Tuning an antibody against an ArsR-type helix-turn-helix protein

The target is a protein from an unclassified Flavobacteriales bacterium that contains an ArsR-type helix-turn-helix domain, a fold commonly used to bind DNA. The sequence shown may cover only one domain of the protein.

Target sequence: MINKDNRITQTASLLKAIGHPIRVDIILCLSQNRNMTVTELCNTLDVPQPILSLHLGVLRKLNVLAVKKSGKRSIYSVLDISVKQIINIIYHTRISN

The binder is an antibody Fv, made of a heavy and a light variable domain. Residues are numbered sequentially along each chain, with no antibody numbering scheme applied.

Starting sequences: VH: QVQLQQSGDDLVKPGASVKLSCKASGYTFSKEKIDWIKQRPGQGLEWIGRINLYLGRIYYNEIFKGKATLTVDISSSTAYIQLSSLSSEDSAVYFCARGSRFMSGMDYWGQGTSVTVSS VL: DIQMTQSPASLSASVGETVTITCRTSGDIYDSLAWYQQKQGKSPQLLVYNADDLLDGVPSRFSGSGSVTQYTLKISSLQPEDFGNYYCQHSVAAPHTFGGGTKVEIK

Structure prediction before any mutation:
């Protein structure tokens, strides 16, 4: 009983956390372009790096994204396949024109 | 071959409007960015704005809001800039340039269109 | 808005010399910087993107470096075709401001 209530709360918290326009943009972008540096994401999404880094931090802490260091670059990718699938389904089937 | 072909030079009267075109070829137009840049004679480069076609969003330098209007026709792979209420300060060469979504710079530039505002 | 201060405004150098152009920014631009060359009467041409990545086809005597708020373009072994104007530009946030330019003249 307690574990079921905790999972509902955690699911709701995850959905609330990924429900930001910039974070949805990040997830969709990485779904289409597997691995991207912070600079490439900023250029693609036209988002200033301090703002983008904040949102990347939220998604990394939630284990939605993975980060790999390669020299001076931080390379991001989607880690949570379920989140990727949910966002893509909503965007492409429910909201797409 | 990526190319940006700009419309021909214009001589216009003060107070009029002009619409300049930038036709793109050799790449997927709808997935990249088009920036517009002003250069007055003997002066440096001044960023006007950007159309991010990947996102469908337009960004302006605040000093050009109300002066410049950026539009696009996807079907013809053509970007436009309309300059309104022209004055002598608007006499310049106007460039379009492709902003790659993967790099910080603009890798291909049009040849420029010269706009001359004469009384 | 990020302010871009480019120096020097002009320089003269001989063929074979090494020259350095500096671009300072009023805030961190996270290496979102490009360098352009513009010859008189022509469109600008991209040389360096992401601060230190050389565009394919640009001679290796060009190199970019720097970080945070200070960036440099270095031209090693200056050639006659390198004269012209050079501009930096940041892409961290709109407006994507250019530096004031550097005119490079060959002695």
């Amino acid at each position: 009983m307690i574990n079921k209530d905790n999972r509902i709360t955690q699911t709701a918290s995850l959905l609330k956390a990924i429900g930001h326009p910039i974070r949805v943009d990040i997830i969709l972008c990485l779904s289409q372009n597997r691995n991207m540096t912070v600079t490439e994401l900023c250029n693609t999404l036209d988002v200033p790096q301090p703002i983008l880094s904040l949102h990347l931090g939220v998604l990394r802490k939630l284990n939605v994204l993975a980060v790999k260091k390669s020299g001076k670059r931080s390379i991001y990718s989607v880690l949570d396949i379920s989140v990727k699938q949910i966002i893509n389904i909503i965007y492409h089937t429910r909201i797409s024109n | 071959q990526v190319q940006l072909q700009q419309s021909g030079d214009d001589l216009v009267k003060p107070g009029a409007s002009v619409k300049l075109s930038c036709k793109a070829s050799g790449y997927t137009f709808s997935k990249e960015k088009i920036d517009w840049i002003k250069q007055r004679p003997g002066q440096g480069l001044e960023w006007i704005g950007r159309i991010n076609l990947y996102l469908g969003r337009i960004y302006y330098n605040e000093i050009f809001k109300g002066k410049a209007t950026l539009t696009v026709d996807i079907s013809s792979s053509t970007a436009y800039i309309q300059l309104s209420s022209l004055s002598s300060e608007d006499s310049a060469v106007y460039f379009c340039a492709r902003g790659s979504r993967f790099m910080s710079g603009m890798d291909y530039w049009g040849q420029g269109t010269s706009v001359t505002v004469s009384s | 808005d990020i302010q871009m201060t480019q120096s020097p405004a002009s320089l003269s150098a001989s063929v074979g010399e090494t020259v350095t152009i500096t671009c300072r920014t009023s805030g961190d631009i996270y290496d979102s910087l490009a360098w352009y060359q513009q010859k008189q009467g022509k469109s600008p041409q991209l040389l360096v993107y992401n601060a230190d990545d050389l565009l394919d086809g640009v001679p290796s005597r060009f190199s970019g470096s720097g970080s945070v708020t200070q960036y440099t373009l270095k031209i090693s072994s200056l050639q006659p075709e390198d004269f012209g104007n050079y501009y930096c530009q940041h892409s961290v946030a709109a407006p994507h401001t250019f530096g004031g330019g550097t005119k490079v003249e060959i002695k």

The site is mostly helical and lies mainly between target Asp25 and Pro50. It mixes acidic residues such as Glu40 and Asp46 with polar ones such as Gln32, Asn43 and Thr44, and nonpolar ones such as Leu45. Every structure and outcome here is a computational prediction, and nothing has been measured in an assay. Each mutant is compared with the parent sequence, meaning the best design up to that point.

What happens with heavy Ser104Glu? This serine in CDR-H3 only grazes target Asn43. The replacement is predicted to be deleterious, and the parent sequence stays. The mutant cannot be placed on the target with confidence, so its contacts are unknown. Glutamate is longer than serine and negatively charged, and either property could be awkward beside an acidic stretch of the target.

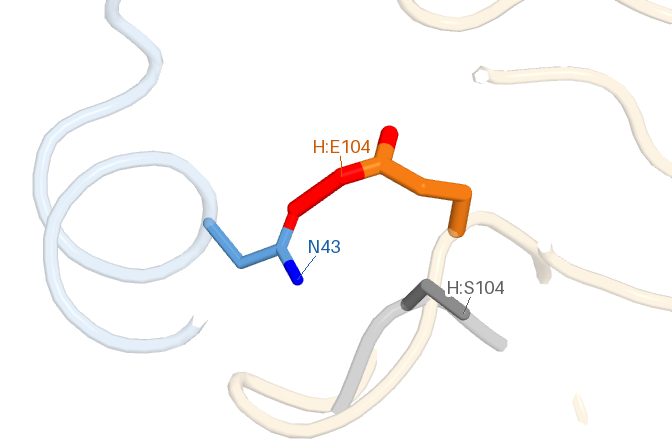
Heavy Ser104Glu beside target Asn43, with the old side chain in gray, the new one in orange and target residues in blue. Here and below, any dashes link polar atoms that lie close in one sampled model; the text follows the consensus of the predictions, so the two can differ.

How does light Ser32Asp fare? The serine sits in CDR-L1 and has no lasting contact with the target. The prediction is strongly deleterious, so the aspartate is dropped. No reliable model of the complex emerges, and there is no lost contact to blame. Added negative charge may be unwelcome here, or the serine may help shape its own loop.

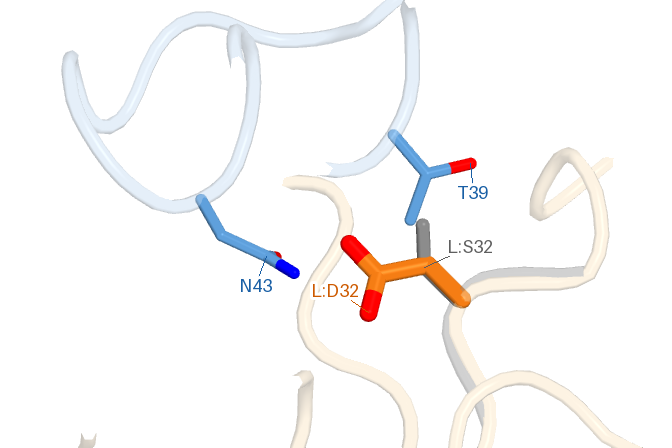
Light Ser32Asp, overlaid on the parent's pose, with target Thr39 and Asn43.

What about light Tyr30Ile, in the same loop? The tyrosine rests against target Gln49 and Pro50. Isoleucine is predicted to be deleterious and is not kept. The binding arrangement becomes uncertain. Aromatic rings often stack well on proline, and a shorter, branched side chain probably cannot cover the same surface.

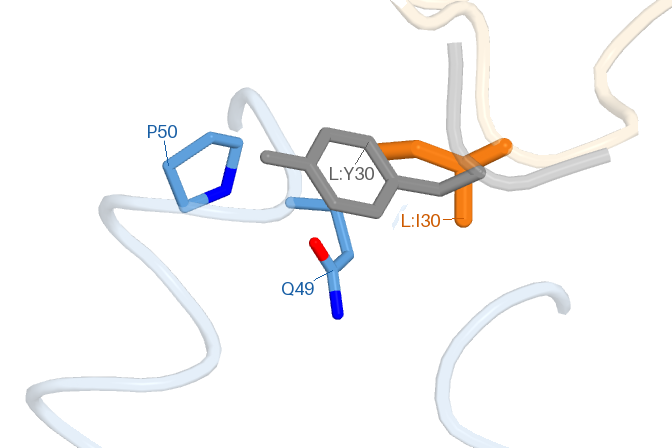
Light Tyr30Ile with target Gln49 and Pro50.

What does heavy Arg50Tyr do? This CDR-H2 arginine forms a salt bridge with target Asp46. The mutant comes out as deleterious in the prediction, and arginine remains. With no trustworthy structure to inspect, the simplest inference is the loss of charge pairing. Tyrosine can donate a hydrogen bond, but it offers the aspartate no positive charge.

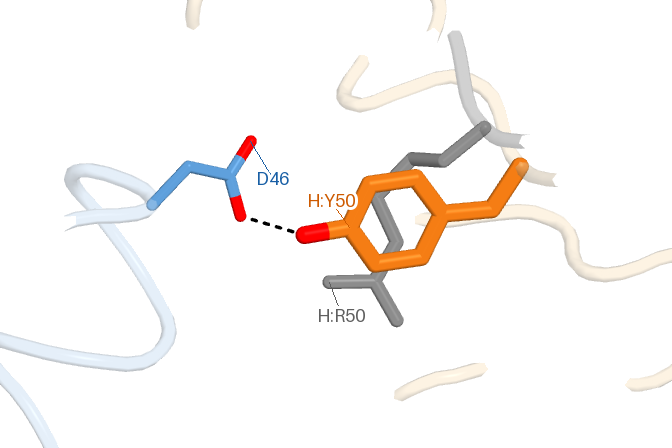
Heavy Arg50Tyr with target Asp46.

How does light Ser32Leu compare with the parent sequence? Here the serine with no stable target contact gives way to a hydrophobic residue. This is predicted to be deleterious, though less so than aspartate, and serine stays. The complex is again poorly defined. Charge alone cannot explain both results, so the position may simply suit a small, neutral side chain.

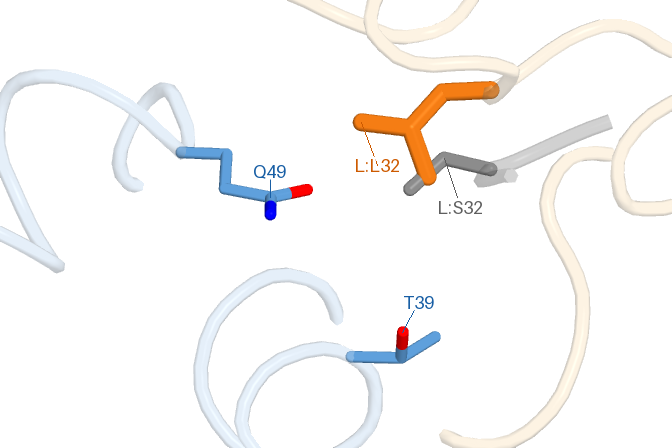
Light Ser32Leu with target Thr39 and Gln49.

What is the effect of light Ala94Met? The alanine lies in CDR-L3 and makes no consistent contact with the target. Methionine is predicted to be beneficial, and this mutant becomes the parent sequence. The new side chain lies against target Asp46. Being long and flexible, it probably reaches surface that alanine cannot, adding close contact beside a residue whose charge is already paired by the heavy chain.

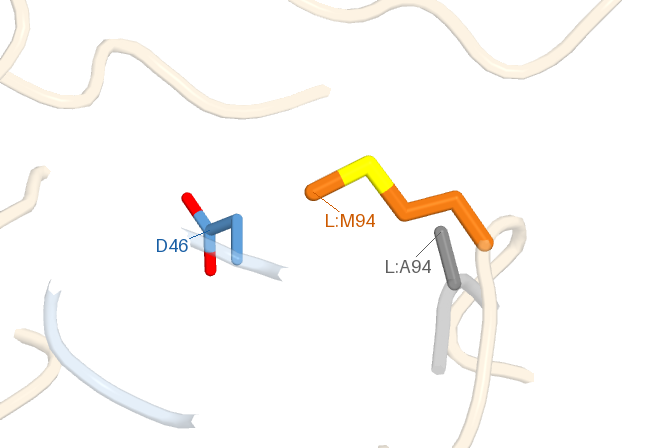
Light Ala94Met with target Asp46.

What follows from heavy Tyr54Gly? In the current parent, this CDR-H2 tyrosine leans on target Cys29 and Thr44 and hydrogen-bonds to Gln32 and Asn33. A strongly deleterious effect is predicted, and the tyrosine is retained. The mutant finds no dependable position on the target. Glycine removes both the ring and the hydroxyl, and it may also loosen the loop, so several losses probably add up.

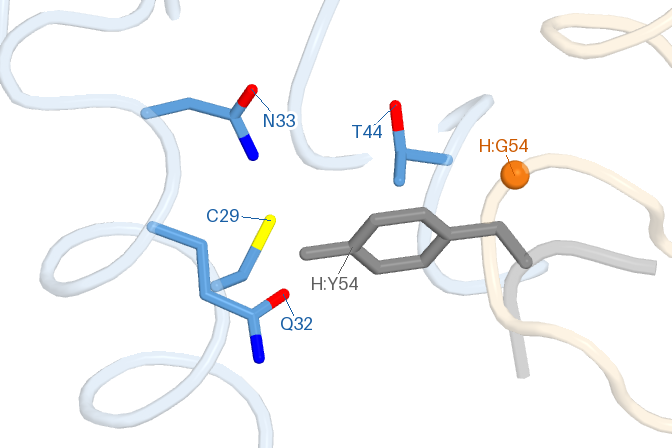
Heavy Tyr54Gly with target Cys29, Gln32, Asn33 and Thr44.

How does the pair heavy Asn52Asp/Tyr59Val perform? Both positions are in CDR-H2. Asn52 hydrogen-bonds to target Asp46 and the backbone of Thr44, while Tyr59 sits against Asp46. Together the replacements are predicted to be strongly deleterious, and neither is carried forward. The modelled complex is too uncertain to read. Aspartate would exchange a hydrogen-bond donor for a negative charge next to Asp46, and valine would offer less surface than tyrosine, but their effects cannot be separated.

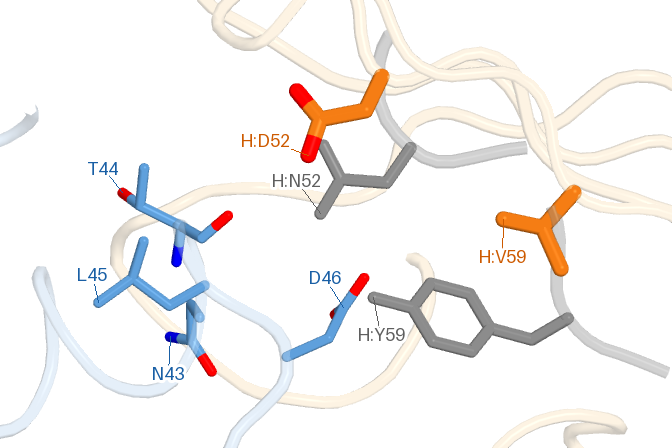
Heavy Asn52Asp/Tyr59Val with target Asn43, Thr44, Leu45 and Asp46.

And heavy Arg50Asn/Tyr59Trp? Both original residues meet target Asp46, the arginine through its salt bridge and the tyrosine through its ring. This combination is predicted to be strongly deleterious, leaving the parent sequence unchanged. No convincing bound structure results. Losing the positive charge would fit the earlier result with heavy Arg50Tyr, although the larger tryptophan could also crowd the site.

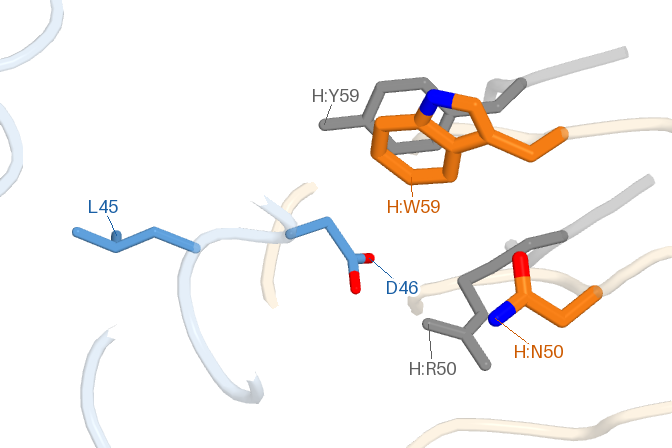
Heavy Arg50Asn/Tyr59Trp with target Leu45 and Asp46.

What comes of light Val92Leu? This CDR-L3 valine just brushes target Pro48. The prediction is beneficial, so leucine joins light Met94 in the parent sequence. It now makes firm contact with Pro48. Leucine extends one carbon farther than valine, which plausibly closes a small gap to the nonpolar proline ring.

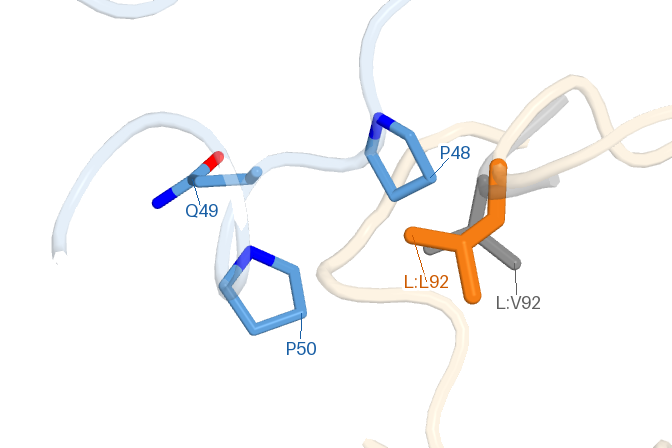
Light Val92Leu with target Pro48, Gln49 and Pro50.

What happens when both chains change, in heavy Gly99Ala/light His96Leu? The glycine in CDR-H3 has no persistent target contact, and the histidine in CDR-L3 has only a glancing one with target Asp46. The pair is predicted to be beneficial, and both replacements enter the parent sequence. Neither new residue holds a contact with the target, so the interface does not explain the gain. Alanine might stiffen its loop, or leucine might fit better between the two chains, but neither can be credited alone.

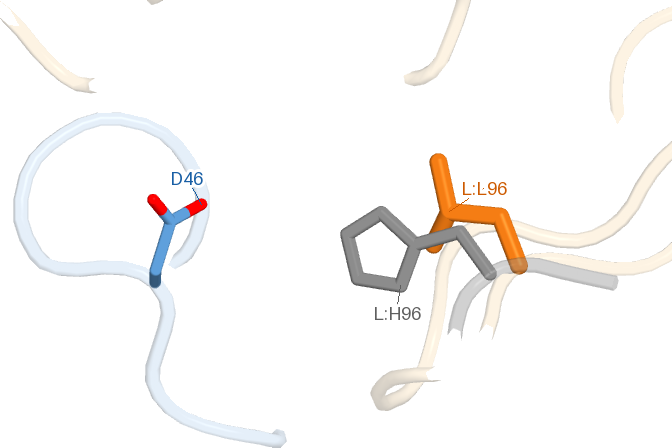
Light His96Leu, part of the double mutant, with target Asp46.

How does heavy Phe102Leu turn out? This CDR-H3 phenylalanine lies against target Glu40. The replacement is predicted to be neutral, and the parent sequence keeps phenylalanine. Leucine meets the same glutamate, which suggests that hydrophobic bulk is enough here and an aromatic ring is optional.

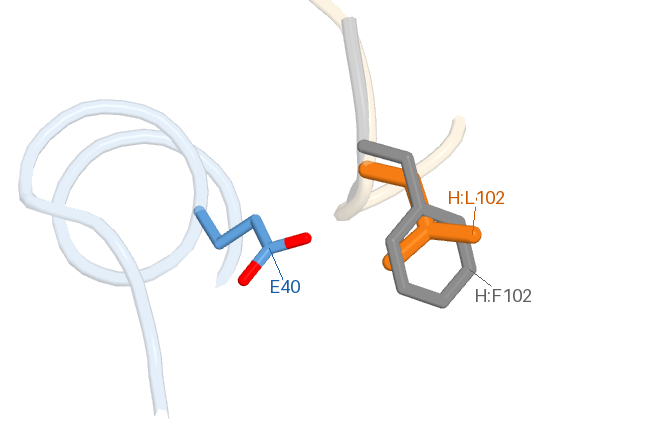
Heavy Phe102Leu with target Glu40.

What about heavy Lys33Ser, in CDR-H1? The lysine forms a salt bridge with target Asp46 and a hydrogen bond to the backbone of Asn43. Serine is predicted to be strongly deleterious and is discarded. The mutant's placement is unreliable. Serine is uncharged and probably too short to reach either partner, so both interactions are likely to be lost at once.

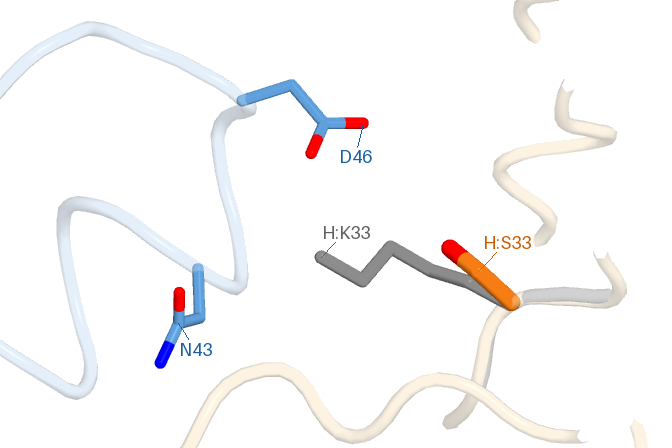
Heavy Lys33Ser, overlaid on the parent's pose, with target Asn43 and Asp46.

What is the result of heavy Arg101Gln/light Asp52Phe? The CDR-H3 arginine rests on target Thr44, and the CDR-L2 aspartate makes only faint contact with target Lys72. The prediction for the pair is deleterious, so both original residues stay. Glutamine keeps the contact with Thr44 and adds a hydrogen bond to it, while phenylalanine finds no regular partner. A new hydrogen bond thus does not guarantee a better mutant. The cost might come from removing either charge or from exposing a hydrophobic ring, and the contacts do not settle which.

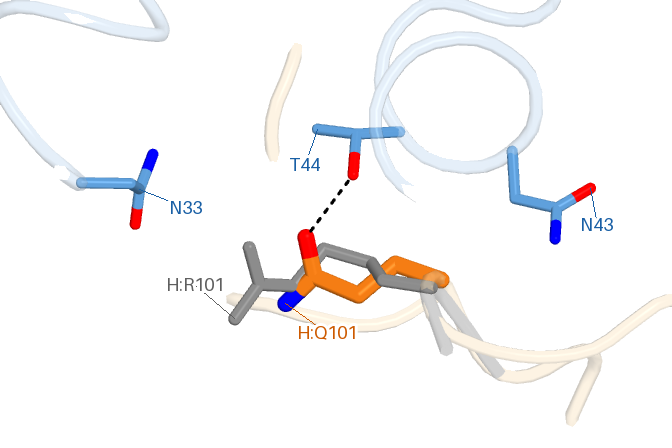
Heavy Arg101Gln, part of the double mutant, with target Asn33, Asn43 and Thr44.

What does heavy Ser30Thr change? This CDR-H1 serine does not stay in touch with the target. The predicted effect is neutral, and serine is left in place. Threonine makes no lasting contact either, so its extra methyl group probably has little to gain or disturb.

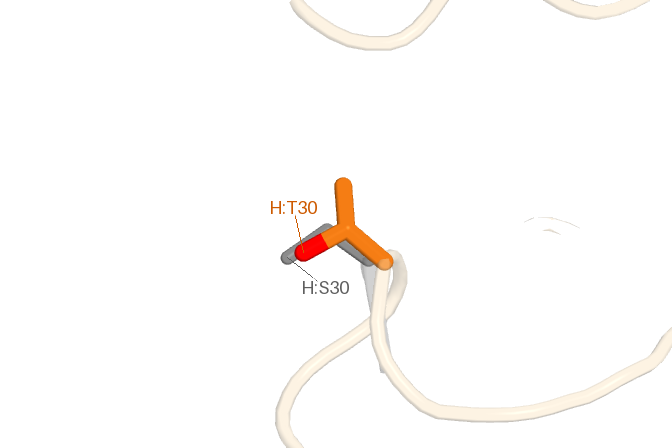
Heavy Ser30Thr, with no target residue close enough to be drawn.

How does heavy Met103Arg behave? The methionine in CDR-H3 hydrogen-bonds to target Asn43 through its own backbone. Arginine is predicted to be neutral and is not adopted. The hydrogen bond gives way to a marginal contact with Asn43. That bond may contribute little, or the added positive charge may compensate for it near an acidic surface.

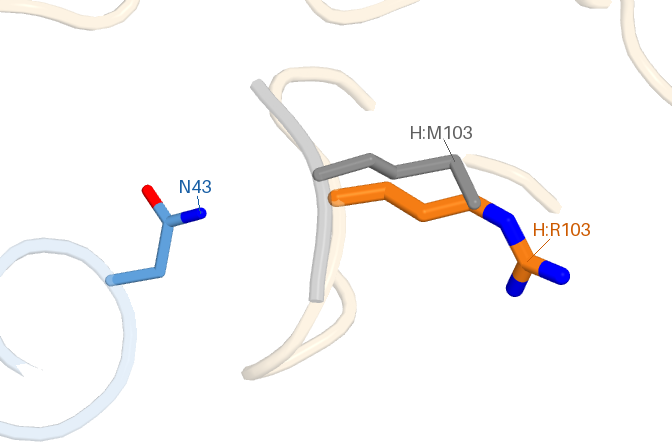
Heavy Met103Arg with target Asn43.

What happens with heavy Asn52Tyr? This is the asparagine that hydrogen-bonds to target Asp46 and the Thr44 backbone. The replacement is predicted to be strongly deleterious, and asparagine stays. The mutant yields no credible bound arrangement. A large ring is unlikely to reproduce the bonds of a compact amide. Both this result and the earlier pair containing heavy Asn52Asp fit a need for a small, neutral hydrogen-bond donor.

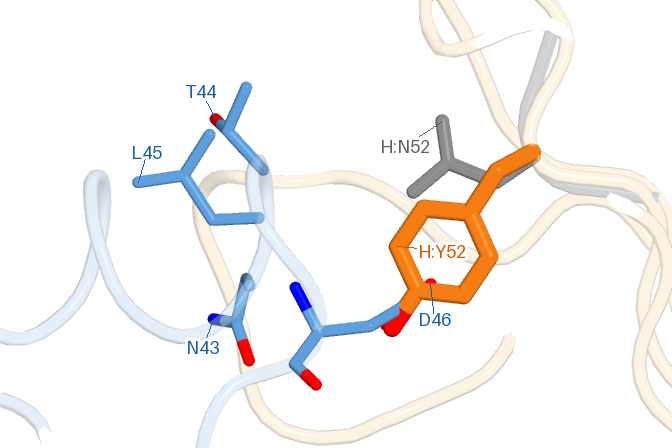
Heavy Asn52Tyr, overlaid on the parent's pose, with target Asn43, Thr44, Leu45 and Asp46.

The best design overall carries heavy Gly99Ala and light Val92Leu/Ala94Met/His96Leu. It is predicted to be a large improvement on the start, although confidence in its modelled interface is only moderate. The starting contacts persist, and CDR-L3 now contributes more, with light Leu92 and the unchanged Ala93 against target Pro48, and light Met94 against Asp46.

Final sequences: VH: QVQLQQSGDDLVKPGASVKLSCKASGYTFSKEKIDWIKQRPGQGLEWIGRINLYLGRIYYNEIFKGKATLTVDISSSTAYIQLSSLSSEDSAVYFCARASRFMSGMDYWGQGTSVTVSS VL: DIQMTQSPASLSASVGETVTITCRTSGDIYDSLAWYQQKQGKSPQLLVYNADDLLDGVPSRFSGSGSVTQYTLKISSLQPEDFGNYYCQHSLAMPLTFGGGTKVEIK

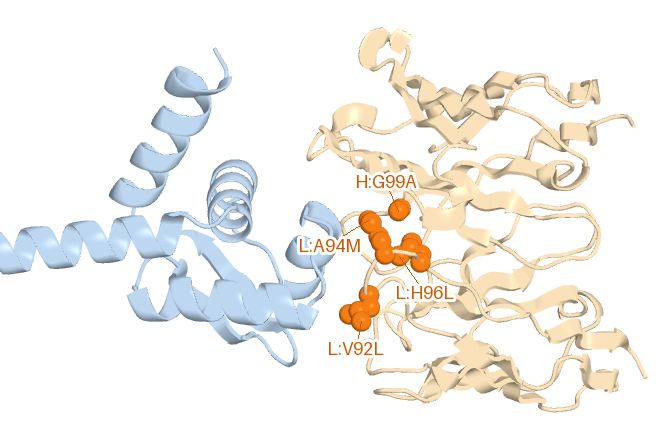
The whole final complex, with the target in pale blue, the binder in pale orange and the side chains that differ from the start as orange spheres.

The predictions favor a binder organized around target Asp46 and the neighboring backbone of Asn43 and Thr44. That patch suits long, positive side chains at heavy 33 and 50 and a small amide at heavy 52. Tyrosine is favored at heavy 54, where it combines a ring with hydrogen bonding to target Gln32 and Asn33, and at light 30, over target Gln49 and Pro50. Heavy Tyr59 and Arg101 are changed only in pairs, so their individual importance is uncertain. Heavy Leu55 on target Leu45 and the salt bridge from heavy Arg57 to target Asp25 remain untested.

Around that core, the predictions favor longer nonpolar side chains in CDR-L3, with leucine at light 92 and methionine at light 94, along with heavy Ala99 and light Leu96 taken together. Heavy 30, 102 and 103 tolerate the replacements tried. The changes to avoid are removing the positive charges beside target Asp46, shrinking the tyrosines at heavy 54 and light 30, putting bulk at heavy 52, and replacing the small serines with glutamate at heavy 104 or with aspartate or leucine at light 32.